Student: The target is odorant-binding protein 57d from the melanogaster group.

Target sequence: MRSNSEFYDPCPHTNGIDEDEAEAVFRDWPAYLSLSSVNRTHKCYVICIFQYYNIVSTSGEITLEKYYDSGVIDEFAVAPKINRCRYEFRKEEDFCERMFAVFNCLRQELLMSS

Starting minibinder: NKKEKRIKFRINFISRFFMSFVEGKSSEERDKVVKGFYKYVDTKPPSERKIAKKALKAFVKELEEQ

Predicted structure:
Amino acid sequence: MRSNSEFYDPCPHTNGIDEDEAEAVFRDWPAYLSLSSVNRTHKCYVICIFQYYNIVSTSGEITLEKYYDSGVIDEFAVAPKINRCRYEFRKEEDFCERMFAVFNCLRQELLMSS
Amino acid sequence: NKKEKRIKFRINFISRFFMSFVEGKSSEERDKVVKGFYKYVDTKPPSERKIAKKALKAFVKELEEQ
């Protein structure tokens, strides 16, 4: 059994998801999101995007160091927020639910930082 | 052409995520994020690279029009 090798996709578990629906749910992320519209499959889909860009590992490690080092992300402003969010959701056992909650928590904190 | 659509969506999604960190900052700081993404896209296979760069260019143009 072999998938299309032209495009690396770390998210084989998203097969069977309606990608058009997931795209509609997250069209305005991170500025706007209706949480009531988001199901677990959508969360898995989004977390796979972060994995594709090497932001989230298979073990759930969040790796932003190269973005901190380059100055693309202000480490002083972001790292404490992401660490607090990881701690808040540390007991959520479902990988997709936990990782999504962490990034949604970060999203909300960034939106509140005016 | 689902593969192309999927790559375009993913690059737009992650670009918006990173742009939220530079909201209200200088155009120089926004350029850093964009340059960082072009550099990262260069680590991907050639066919994927072409699609992602095209999508990112369109995304940046839309930001400048806002």

None of these binders has been made or assayed, so all structures and binding effects are predictions.

The first candidate is R16K/S47M/E48D. Binder R16 hydrogen-bonds to the target's R27 backbone, S47 grazes target E6, and E48 contacts target F7 and Y52. What happens?

Tutor: The set is predicted to be neutral, so the starting design remains the parent, the best so far. K16 and D48 keep the hydrogen bonds to target R27 and Y52, which may explain the tolerance. D48 loses target F7, and M47 makes no lasting contact.

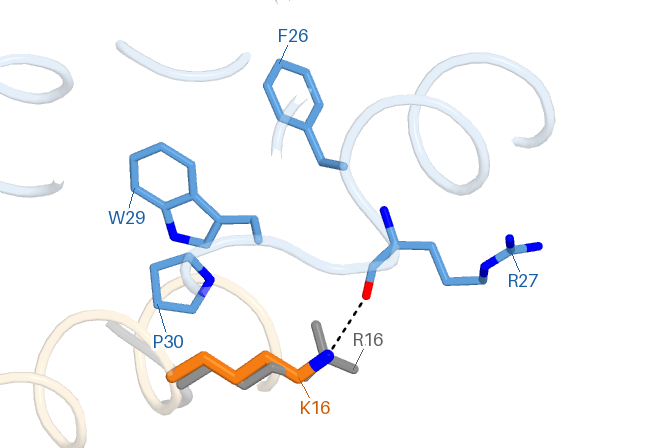
R16K near target R27 and W29, with the old side chain gray, the new one orange and target residues blue. Only one of the repeated predictions is pictured each time, with dashes for its possible hydrogen bonds; the text counts only contacts that most of the models share.

Student: Binder R10 forms a salt bridge with target D9 and touches I49. What about R10Y?

Tutor: It ties with the parent by the score. Y10 hydrogen-bonds to target D9 and lies against Y45, I49 and Y52, perhaps offsetting the lost charge pair.

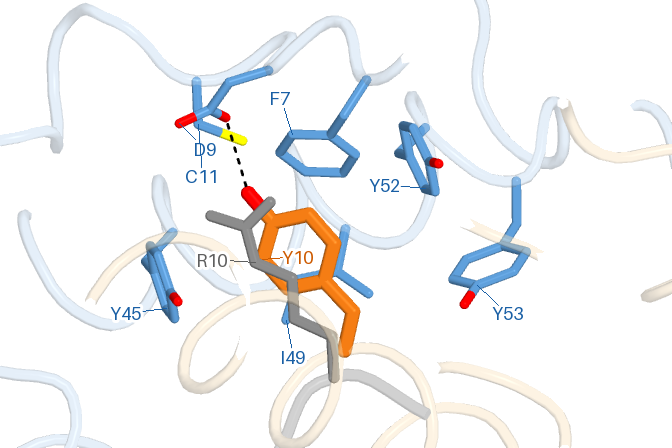
R10Y among target D9, Y45, I49 and Y52.

Student: And F9Y/F18W/K25Y? F9 contacts target E23, Y45 and I49, F18 meets target I55, Y67 and I73, and loop residue K25 brushes target D74.

Tutor: This is predicted to weaken binding severely, and no reliable pose emerges. Larger rings may fit those mostly nonpolar patches poorly, but no single edit can be blamed.

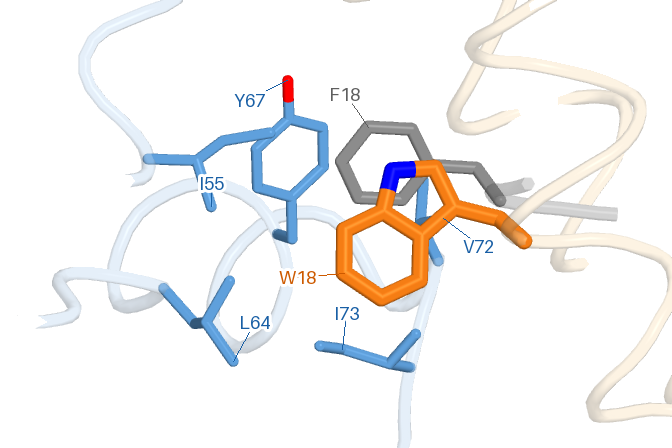
F18W beside target I55, Y67 and I73.

Student: What if R10M replaces that arginine by target D9 and I49?

Tutor: It is predicted to be beneficial and becomes the parent. M10 rests on target P10 and I49, while binder R6 gains target Y45. A flexible nonpolar chain may suit this spot better than a charge or a rigid ring.

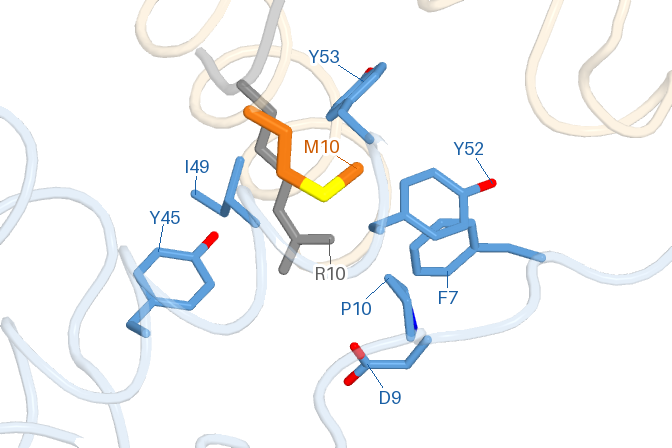
R10M near target D9, P10 and I49.

Student: Binder F21, late in helix 1, touches target I73, V78, L106 and L110. How does F21L fare?

Tutor: Predicted binding is about unchanged. The pose shifts and L21 meets target R107 and L110, while binder F13 and F17 gain contacts that may compensate. The parent keeps F21.

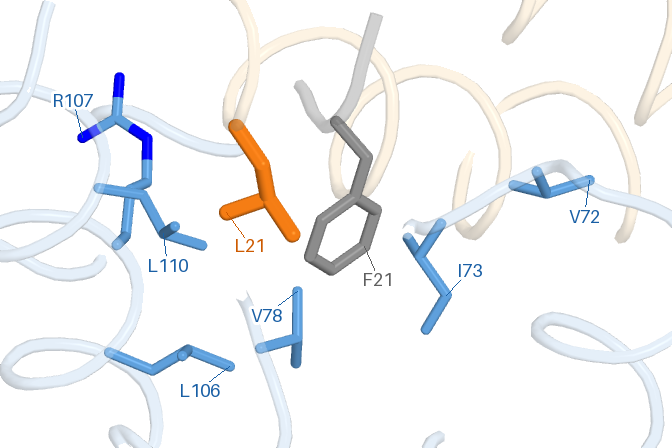
F21L near target I73, R107 and L110.

Student: Binder F18 now sits against target Y67, V72 and I73. Does F18Y matter?

Tutor: The edit is predicted to be neutral. Y18 touches target I55, Y68 and I73 and hydrogen-bonds to the L64 backbone. Contacts come and go elsewhere, apparently an even trade.

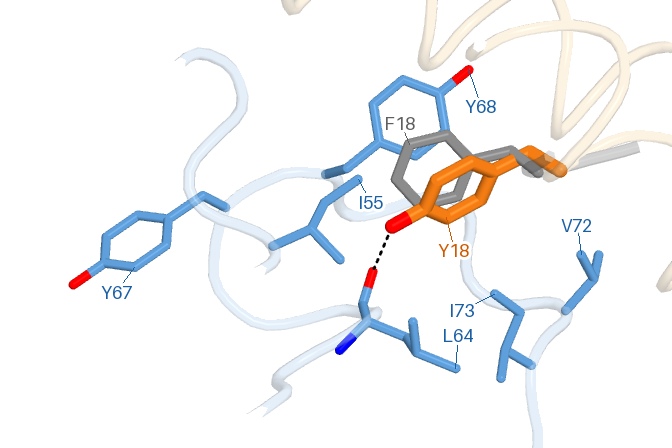
F18Y among target I55, L64, Y68 and I73.

Student: What about R16M? The arginine lies on target W29 and hydrogen-bonds to the backbone of F26, R27 and W29.

Tutor: This candidate is expected to be a much weaker binder, with no dependable pose. Lysine was tolerated earlier, so the site probably needs a positive hydrogen-bond donor, which methionine cannot supply.

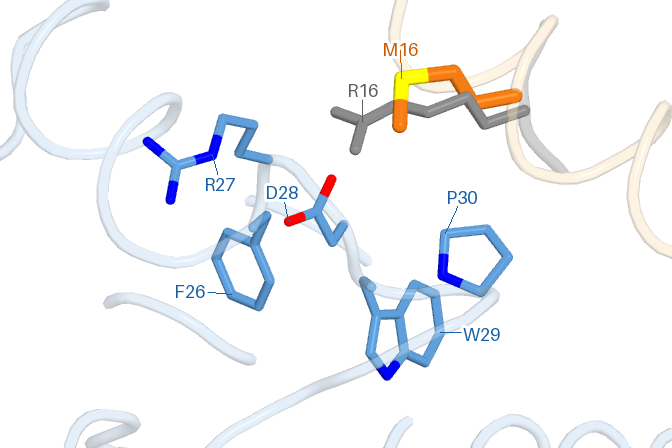
R16M beside target F26, R27 and W29.

Student: In helix 2, binder K32 touches target G71. And K32R?

Tutor: The score rates it level with the parent. R32 only skims target S70, suggesting a peripheral position.

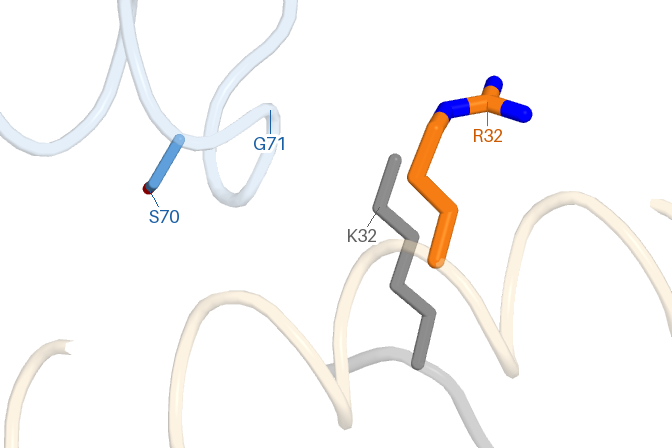
K32R near target S70 and G71.

Student: Next is R6V/K32E/Y40V. R6 forms salt bridges with target D9 and E19, K32 meets target G71, and Y40 contacts target Y53 and the Y52 backbone.

Tutor: Together they are predicted to diminish binding greatly. The binder cannot be placed reliably, so lost polar contacts and ring packing are only possible causes.

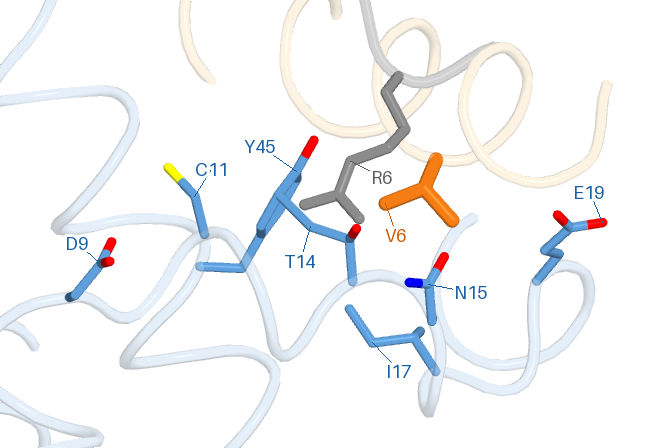
R6V near target D9, E19 and Y45.

Student: And K2L/R6M/F17K? K2 and R6 both pair with target E19, while F17 nestles among target W29, F50, I55 and F103.

Tutor: It is far inferior by the score and lacks a trustworthy pose. Burying lysine's charge among aromatic rings is a plausible cause, though the other edits may contribute.

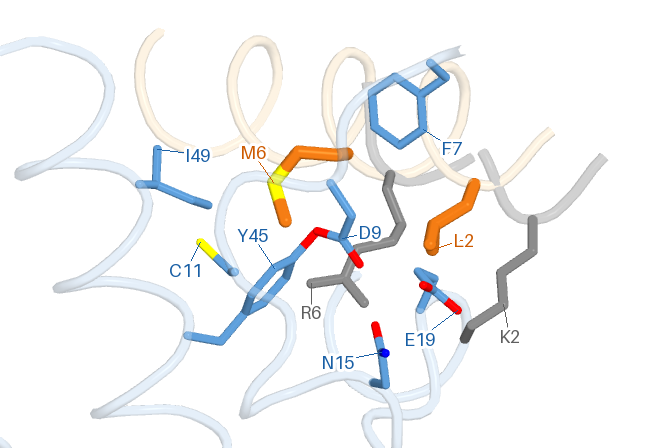
R6M and K2L, laid onto the parent's pose, near target D9, E19 and Y45.

Student: What of F9E/F21W/P45L? F9's neighbors include target E23, F26 and I49, F21's include target I73 and L110, and loop residue P45 has no stable partner.

Tutor: The combination is predicted to be deleterious. In a shifted pose, W21 retains nonpolar contacts and L45 stays free. E9 touches target F26 but sits near E23, so charge repulsion and lost packing may be responsible.

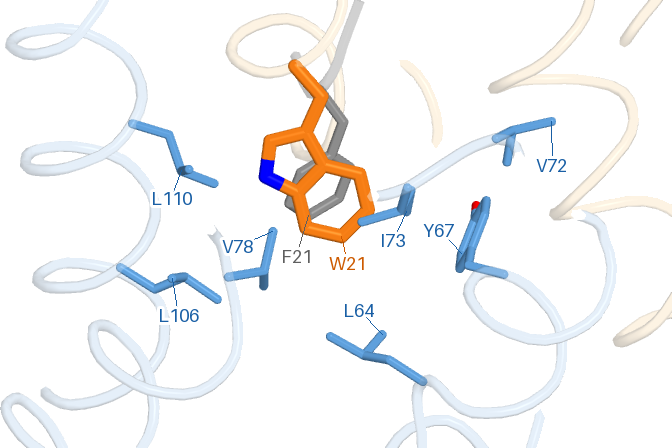
F21W among target L64, I73, V78 and L110.

Student: How about R6E/N12T/I14L? R6 pairs with target D9 and E19, N12 has no persistent contact, and I14 touches target F50 and Y53.

Tutor: This is predicted to boost binding greatly, and all three edits enter the parent. The pose shifts: E6 lies against target Y8 and hydrogen-bonds to Y52, T12 reaches target F26, and L14 meets target Y67. Binder F13 gains a backbone hydrogen bond to target W29. Helix 1 may be better seated, but the credit cannot be divided.

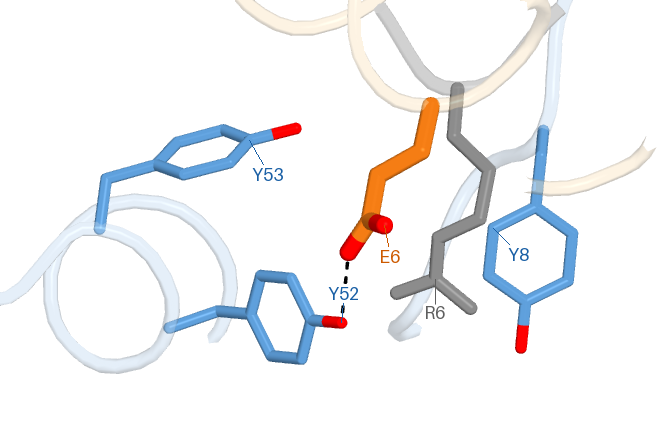
R6E near target Y8, Y52 and Y53, with the old binder laid onto the new pose.

Student: Binder K5 now runs along target S5 through Y8, hydrogen-bonding to their backbone. What does K5Y do?

Tutor: It is expected to bind about equally well. Y5 touches target E6 and Y8 without those hydrogen bonds, suggesting they add little.

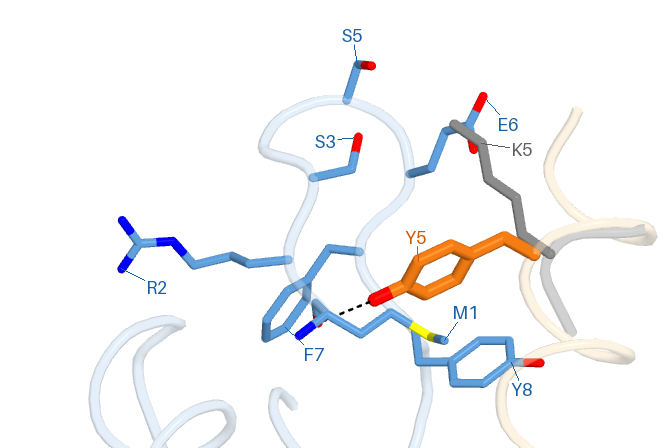
K5Y beside target S5, E6, F7 and Y8.

Student: Binder F13 is surrounded by target F26, W29, I49 and F50. And F13W?

Tutor: The prediction is neutral. W13 keeps the backbone hydrogen bond, adds target V25 and V46, and loses F50. The pocket seems to accept a larger ring without rewarding it.

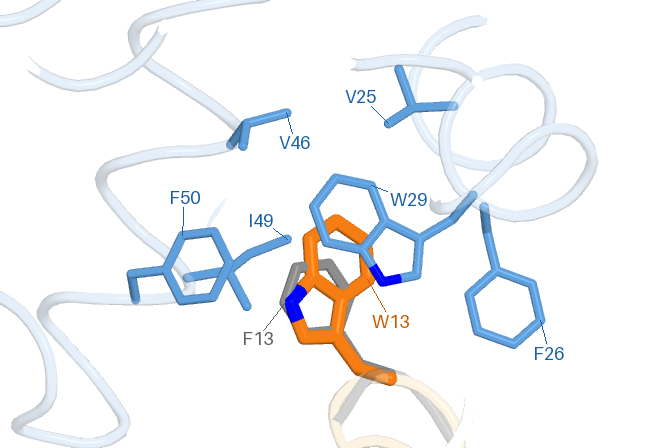
F13W among target V25, F26, W29, V46 and F50.

Student: What about K5F/F9N/F21Y? K5 lines the target's N-terminal loop, F9 spans target F7 through P10 plus F26, I49 and Y53, and F21 meets target I73, V78, L106 and L110.

Tutor: Binding is predicted to weaken sharply. F5 and N9 hardly reach the target, while Y21 contacts target L106, R107 and L110. I suspect the loss of F9's broad packing, although that edit is not isolated.

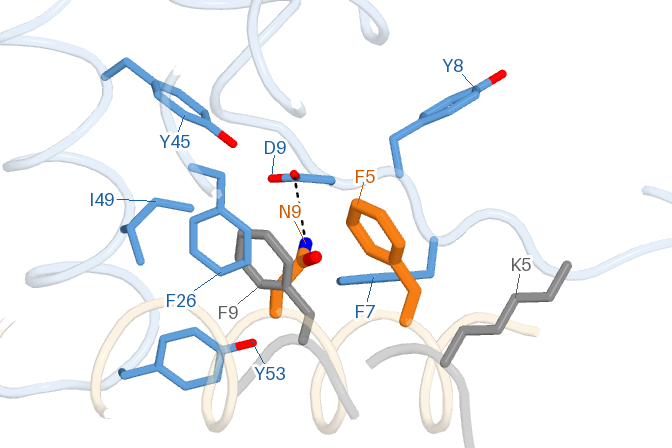
F9N and K5F near target F7, Y8, F26 and Y53.

Student: And F13M/F21L/G36Y? F13 occupies the pocket by target W29, F21 lies by target I73 and L110, and G36 grazes target S70 through V72.

Tutor: They are predicted to be strongly deleterious, leaving the pose uncertain. F21L alone was neutral in an earlier parent, so the likelier causes are ring loss at binder position 13 or crowding at 36.

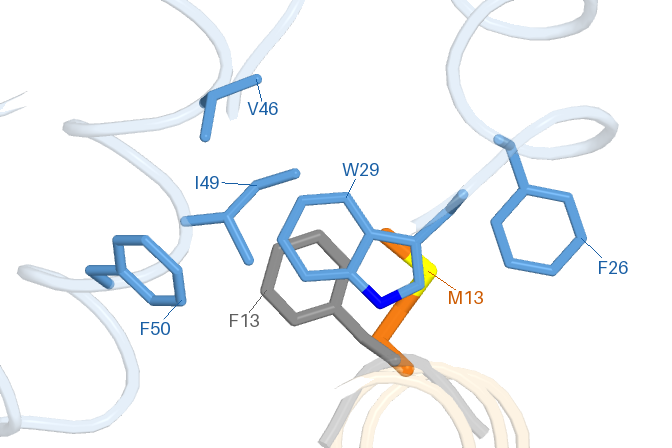
F13M among target F26, W29, I49 and F50.

Student: What if K5L replaces the lysine along target S5 through Y8?

Tutor: It is neither superior nor inferior by the score. L5 touches only target Y8. As with tyrosine, the other loop contacts appear dispensable.

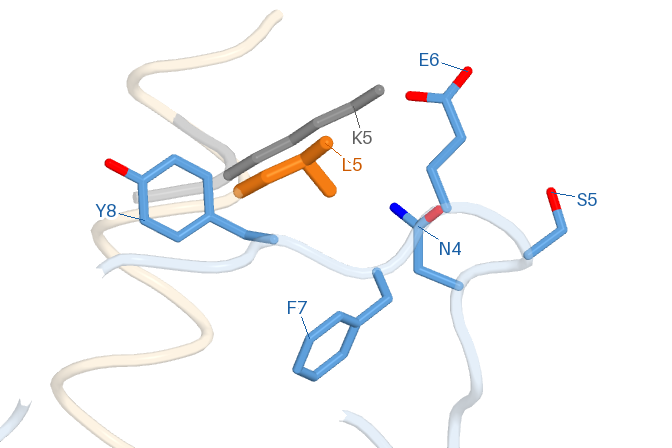
K5L beside target S5, E6, F7 and Y8.

Student: Binder K2 leans on target Y8. How does K2E fare?

Tutor: It is predicted to strengthen binding and is carried forward. E2 scarcely contacts target Y8, so the contacts don't explain the gain. Glutamate near a helix's N-terminus can stabilize it, but that is conjecture here.

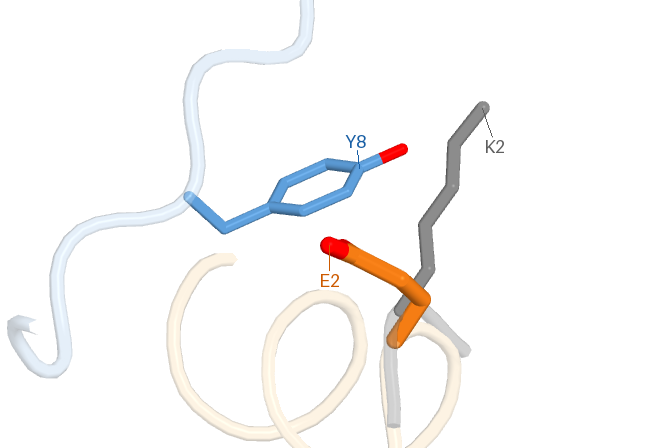
K2E beside target Y8.

Student: Which design is best overall?

Tutor: The one carrying K2E/R6E/R10M/N12T/I14L, which is far superior to the start by the score and has a confidently predicted interface.

Final sequence: NEKEKEIKFMITFLSRFFMSFVEGKSSEERDKVVKGFYKYVDTKPPSERKIAKKALKAFVKELEEQ

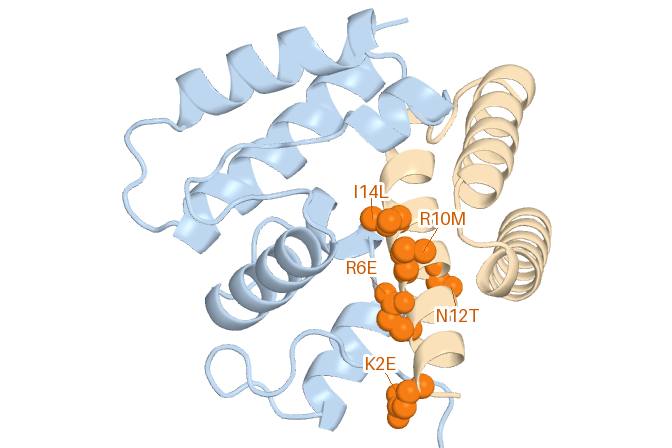
The final complex, with the target pale blue, the binder pale orange and side chains changed from the start as orange spheres.

Student: What does this target want from a binder?

Tutor: The predictions favor a nonpolar face on helix 1. Binder F9 covers target Y8, F26 and Y53, F13 and F17 meet target W29 and F50, and F18 and F21 flank target I73. Tryptophan at 13, tyrosine at 18 and leucine at 21 are each tolerated.

Beside that face, they favor methionine at binder position 10, a positive donor at 16 for the target's backbone, glutamate at 2, and E6, T12 and L14 as a set. Position 5 is permissive.

They argue against removing the donor at 16. Less certainly, because those edits came in groups, they disfavor polar replacements at 9, charge at 17, ring loss at 13 and much added bulk at 18 or 36.